# Mutating a minibinder against a bacterial ubiquitin Mut7-C domain-containing protein

Our target is a ubiquitin Mut7-C domain-containing protein from bacteria.

Target sequence: MALRLMLAATLRRYIPGYNGETGYEVSVEQASTVRDLCRQLRVPEKEVKLIMIDGVAAGWDSILTGNERVALFPPIGGG

Starting binder sequence: DFSGLSELNRRRVESAILIARDAGRALRANAGDPRASREALQQAFEGTQFIVSQLRNSGLSEDQLDRISAALFRRVRDILLAQ

However plausible they look, the structures and binding effects here are all computed, not measured.

## Trial 1: serine 15 to glutamate, glycine 59 to proline

We begin by changing the binder's serine 15 to glutamate and glycine 59 to proline. Ser15, in helix 1, rests against target Met52 and hydrogen-bonds to the backbone of Gly55 and Ala57. Gly59 sits in a loop, without lasting target contact.

Predicted affinity falls sharply, and the starting design remains our parent sequence. The variant has no reliable bound structure. A charge may be unwelcome against that backbone, or proline may strain the loop; we cannot separate the two.

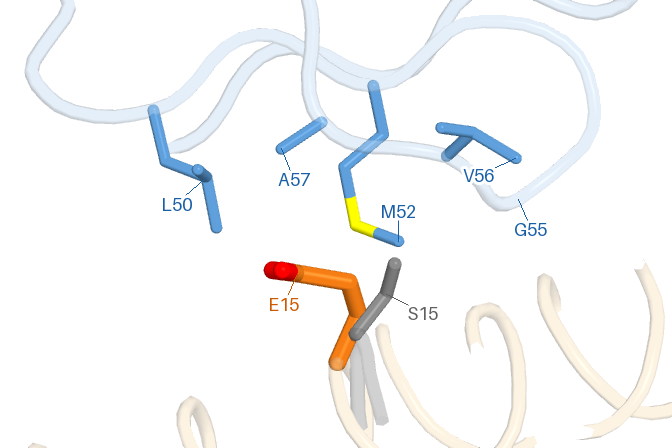
Serine 15 to glutamate, with the old side chain gray, the new one orange, and target residues, including Met52, Gly55 and Ala57, blue. The close-ups each come from a single predicted structure, whose polar contacts are dashed; the text follows the consensus of the predictions, so the two can differ.

## Trial 2: alanine 26 to threonine, glutamate 39 to isoleucine

Next come alanine 26 to threonine, in helix 1, and glutamate 39 to isoleucine, in helix 2. Ala26 lies against target Ile76, while Glu39 grazes Ile76 and Gly77.

Predicted binding is much weaker, so we keep neither. The binder cannot be placed with confidence, but both new residues branch close to the backbone, which may destabilize the helices.

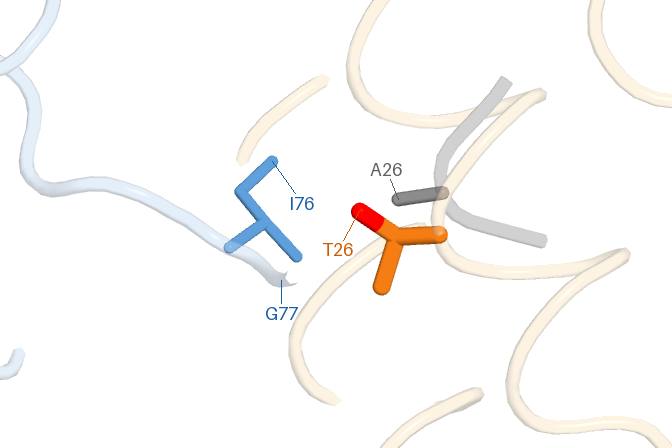
Alanine 26 to threonine, beside target Ile76 and Gly77.

## Trial 3: alanine 40 to methionine, glutamate 46 to isoleucine

Within helix 2, we change alanine 40 to methionine and glutamate 46 to isoleucine. Ala40 contacts target Ile76, and Glu46 brushes target Ala8, Ala9 and Arg12.

Predicted affinity falls, and the parent sequence stands. The new contacts are uncertain. Methionine might crowd Ile76, or the glutamate's charge might be missed near the target's arginine.

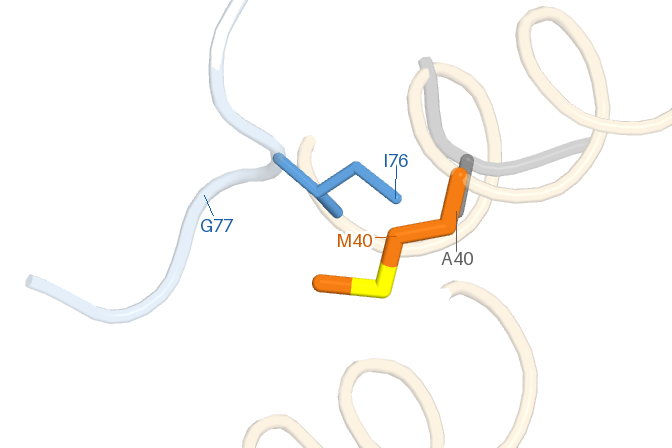
Alanine 40 to methionine, near target Ile76 and Gly77.

## Trial 4: arginine 12 to valine, glutamine 42 to phenylalanine

Now take arginine 12 to valine with glutamine 42 to phenylalanine. The binder's Arg12, in helix 1, hydrogen-bonds to the backbone of target Asp54 and touches Gly55. Gln42, in helix 2, just reaches target Ala9.

The pair makes predicted binding far weaker and is dropped. No dependable complex emerges. Valine's side chain cannot donate that hydrogen bond, a plausible cost, though phenylalanine may contribute.

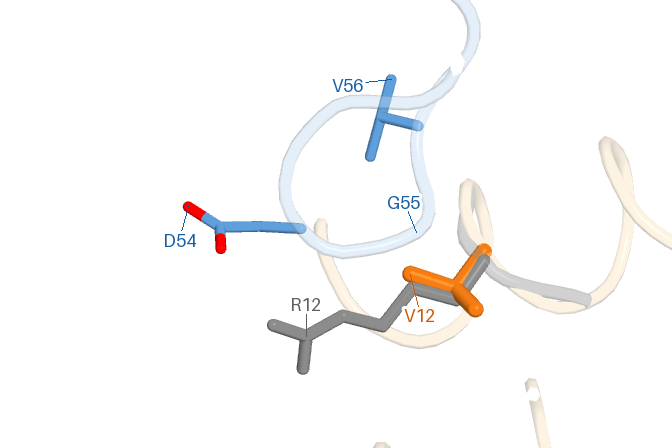
Arginine 12 to valine, overlaid on the parent's pose, with target Asp54, Gly55 and Val56.

## Trial 5: glutamate 39 to isoleucine, glutamine 43 to leucine

Glutamate 39 to isoleucine returns, now with glutamine 43 to leucine. Glu39 skims target Ile76 and Gly77. Gln43, a turn along helix 2, meets target Phe73, Pro74 and Ile76 and hydrogen-bonds to the Pro74 backbone.

Predicted binding is weaker, so the parent sequence stays. The binder's placement is unclear. Losing the glutamine's hydrogen bond could matter, but this trial doesn't isolate it.

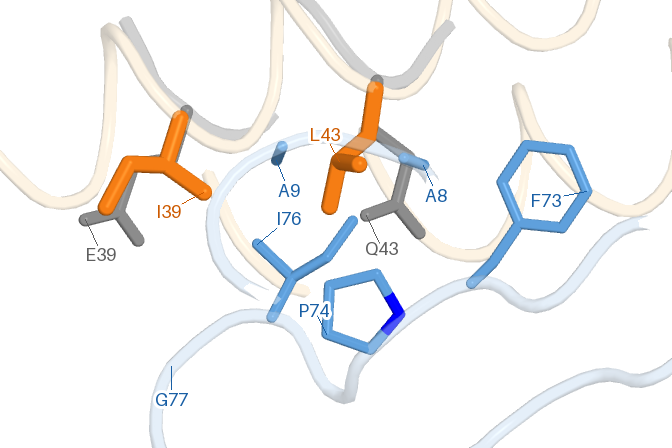
Glutamine 43 to leucine and glutamate 39 to isoleucine, with target Phe73, Pro74, Ile76 and Gly77.

## Trial 6: glutamate 14 to arginine, alanine 26 to methionine

In helix 1, we change glutamate 14 to arginine and alanine 26 to methionine. Glu14 has no consistent partner on the target; Ala26 touches target Ile76.

Here predicted affinity falls, and both are discarded. There is no trustworthy structure to inspect. Space at position 26 may be limited, although both larger replacements come with a second mutation.

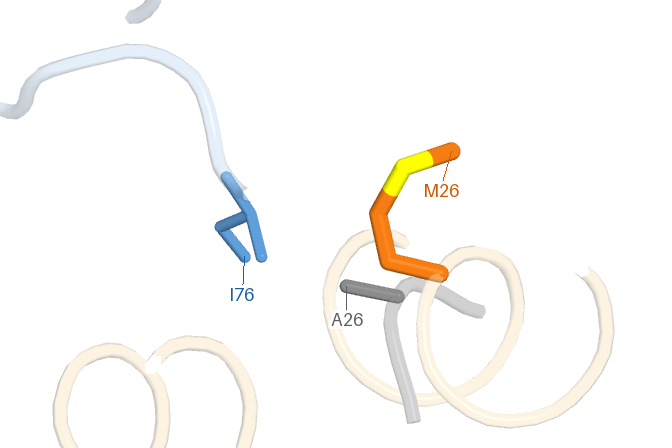
Alanine 26 to methionine, beside target Ile76.

## Trial 7: phenylalanine 50 to tryptophan

Consider phenylalanine 50 to tryptophan, in helix 2. The phenyl ring lies on the target's strands, against Met6, Arg69 and Ala71.

Predicted affinity rises substantially, and this becomes the parent sequence. Trp50 keeps those neighbours and adds target Met52 and Gly55. The larger ring probably covers this mostly nonpolar patch more completely.

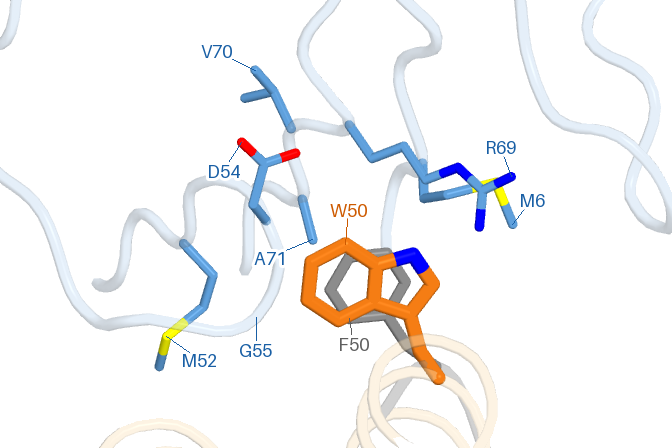
Phenylalanine 50 to tryptophan, among target Met6, Met52, Gly55, Arg69 and Ala71.

## Trial 8: alanine 36 to valine, glutamine 54 to glutamate

Staying on helix 2, we change alanine 36 to valine and glutamine 54 to glutamate. Ala36 lightly touches target Ile76 and Gly77, and Gln54 currently leans on target Gly55.

Predicted binding is stronger, so both are carried forward. Val36 settles against target Gly77, while Glu54 contacts target Asp54 and Gly55 and forms a salt bridge with Arg69. That arginine also ends up near the binder's like-charged Arg12. The salt bridge is an appealing explanation, but the valine's packing could also be responsible.

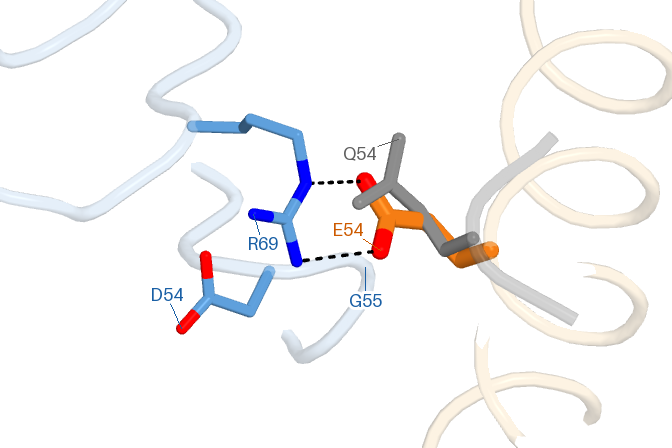
Glutamine 54 to glutamate, with target Asp54, Gly55 and Arg69.

## Trial 9: glutamine 43 to tyrosine

What about glutamine 43 to tyrosine? In this parent sequence, Gln43 touches target Phe73 and Ile76 and hydrogen-bonds to the Pro74 backbone.

Predicted affinity falls steeply, and glutamine stays. Tyrosine touches all of those residues but lacks the hydrogen bond. Elsewhere, binder Ser15 loses target Val56, and binder Asp22 loses target Leu50. Aromatic packing seemingly cannot replace a well-placed amide.

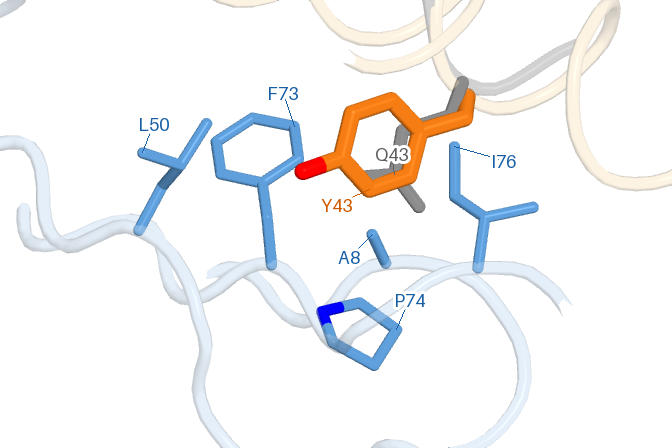
Glutamine 43 to tyrosine, near target Phe73, Pro74 and Ile76.

## Trial 10: arginine 35 to valine

We turn to arginine 35 to valine, at a helix 2 position without persistent target contact.

Predicted affinity is essentially unchanged, and the mutation is not kept. Valine doesn't engage the target either, which probably explains the indifference.

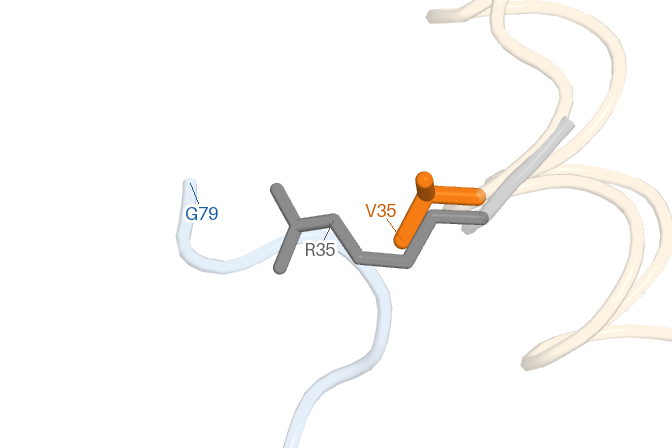
Arginine 35 to valine, with target Gly79.

## Trial 11: alanine 23 to proline

Next is alanine 23 to proline, within helix 1, where the alanine only grazes target Ile76.

The result is far weaker predicted binding, so we retain alanine. No convincing bound arrangement appears. Proline lacks the backbone hydrogen that a helix needs, so it likely distorts this one and displaces its interface residues.

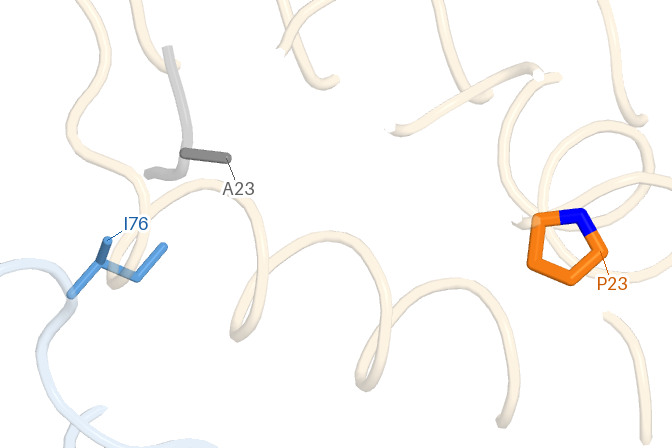
Alanine 23 to proline, overlaid on the parent's pose, beside target Ile76.

## Trial 12: leucine 18 to lysine

Also in helix 1, we change leucine 18 to lysine. The leucine rests against target Leu50.

Predicted binding is weaker, and leucine remains. Lysine still reaches target Leu50 and adds Ala57, while binder Ser15 loses target Val56. A charged side chain presumably suits these nonpolar neighbours less well.

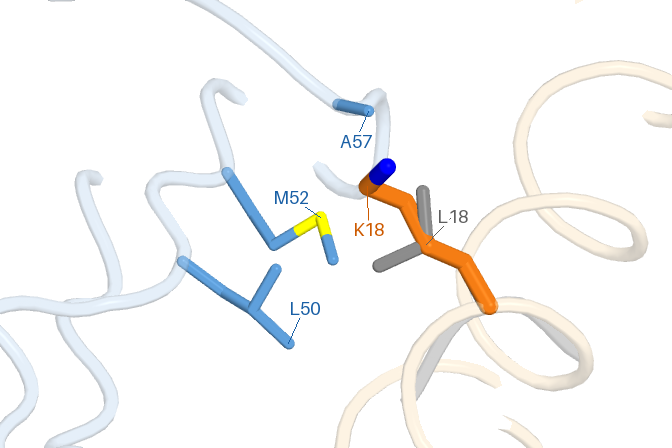
Leucine 18 to lysine, with target Leu50, Met52 and Ala57.

## Trial 13: serine 15 to methionine

Now we change serine 15 to methionine. Ser15 touches target Met52 and Val56 and hydrogen-bonds to the Gly55 and Ala57 backbone.

Predicted affinity rises, giving us a new parent sequence. Met15 gives up the hydrogen bonds but lies against all of those residues. Nearby, binder Ile51 replaces Ile19 against target Met52, binder Glu54 leaves target Gly55, and binder Arg12 is no longer close to target Arg69. Added nonpolar packing, perhaps with less repulsion, seems to outweigh the lost bonds.

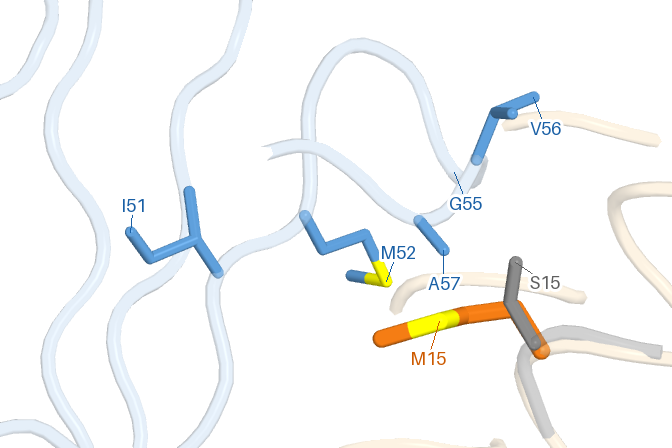
Serine 15 to methionine, against target Met52, Gly55, Val56 and Ala57.

## Trial 14: glutamine 43 to leucine

Here is glutamine 43 to leucine on its own. Gln43 still contacts target Phe73 and Ile76 and bonds to the Pro74 backbone.

We see a large fall in predicted affinity and keep glutamine. Leucine touches target Ala8, Ala9, Pro74 and Ile76, losing both Phe73 and the hydrogen bond, and contacts along helix 1 rearrange. Together with tyrosine, this suggests that the bond helps position the whole binder.

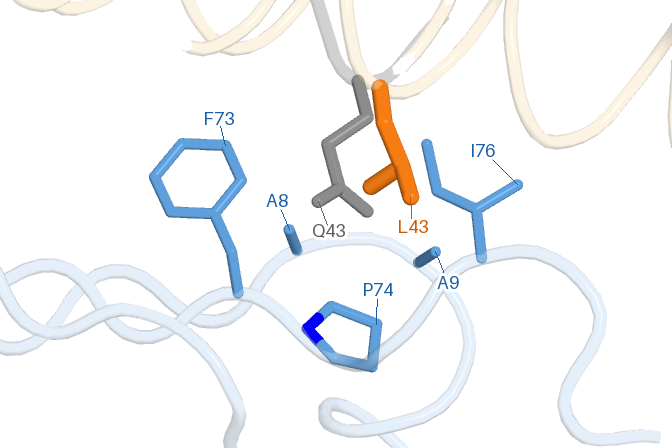
Glutamine 43 to leucine, with target Ala8, Ala9, Phe73, Pro74 and Ile76.

## Trial 15: tryptophan 50 to glutamate

Take tryptophan 50 to glutamate. At this point the ring contacts target Met6, Leu7, Met52, Ala71 and Phe73.

Predicted binding becomes much weaker, so tryptophan stays. Glu50 keeps target Met52 and forms a salt bridge with Arg69, but loses the other contacts. Binder Glu46 also loses its salt bridge to target Arg12. A new charge pair apparently cannot repay so much lost hydrophobic burial.

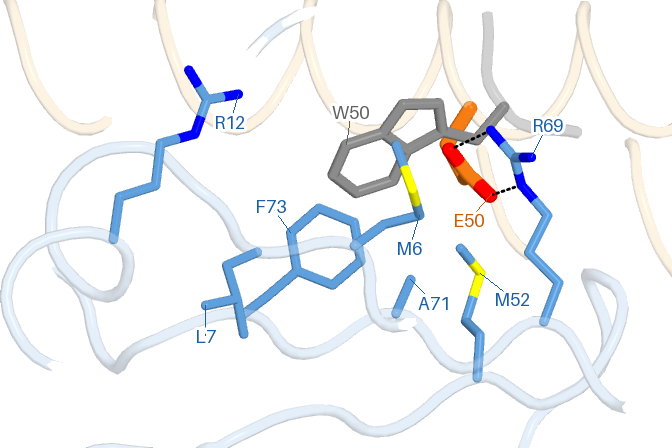
Tryptophan 50 to glutamate, among target Met6, Leu7, Met52, Arg69, Ala71 and Phe73.

## Trial 16: glutamate 54 to arginine

We reverse a charge with glutamate 54 to arginine. Glu54 lies close to the target's like-charged Asp54 and forms a salt bridge with target Arg69.

Predicted affinity falls a long way, and we keep glutamate. The new geometry is unresolved, but repulsion from Arg69 plausibly outweighs any attraction to Asp54.

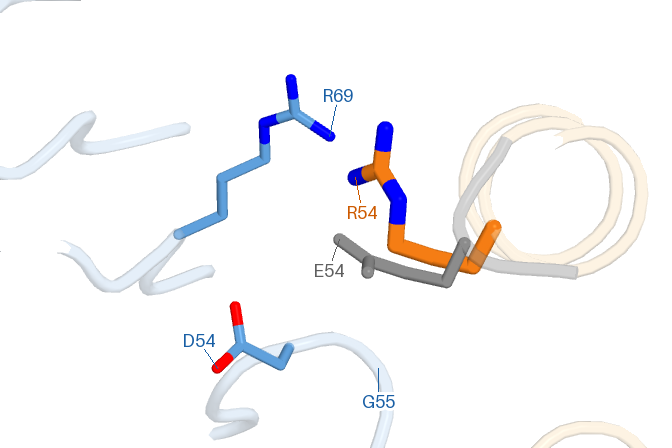
Glutamate 54 to arginine, near target Asp54, Gly55 and Arg69.

## Trial 17: arginine 11 to lysine

Back in helix 1, we change arginine 11 to lysine. Arg11 lies against target Val56.

Predicted binding holds about level, and the parent sequence is retained. Lysine makes the same contact, so either long side chain seems to serve.

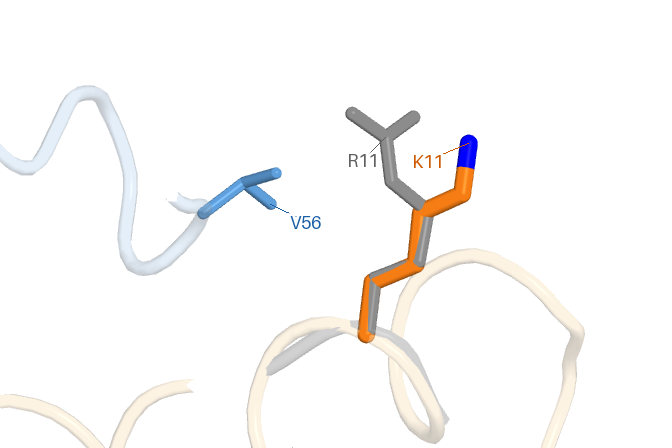
Arginine 11 to lysine, beside target Val56.

## What this target wants from a binder

The best design carries phenylalanine 50 to tryptophan, alanine 36 to valine, glutamine 54 to glutamate and serine 15 to methionine. Its modelled interface is confident, and its predicted binding is far stronger than at the start.

Final binder sequence: DFSGLSELNRRRVEMAILIARDAGRALRANAGDPRVSREALQQAFEGTQWIVSELRNSGLSEDQLDRISAALFRRVRDILLAQ

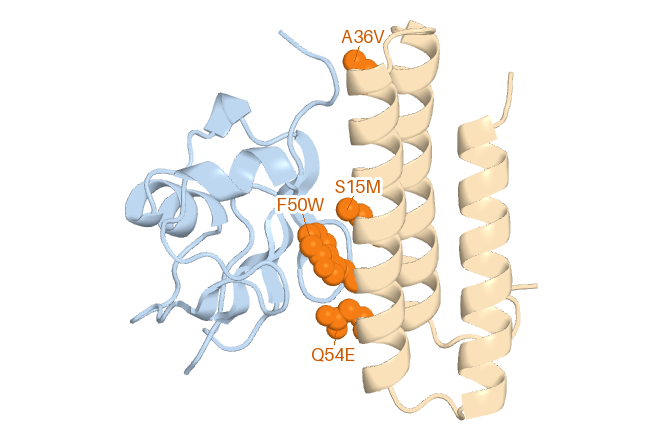
The final complex, with the target pale blue, the binder pale orange and the mutated side chains as orange spheres.

The predictions favor hydrophobic coverage of the target's strands: a large aromatic at binder position 50, methionine at 15 beside target Met52, and leucine over lysine at 18. They also favor specific polar partners: glutamine at 43 for the target's Pro74 backbone, and glutamate at 54 for its Arg69, although the gain from Glu54 is never separated from that of Val36. Position 11 tolerates lysine, and 35 tolerates valine.

They disfavor proline within helix 1, glutamate at 50, arginine at 54, and trading the amide at 43 for packing alone. More tentatively, since the evidence comes from paired mutations, they favor keeping the binder's Arg12, avoiding negative charge at 15, and leaving positions 26 and 40 small where they meet target Ile76.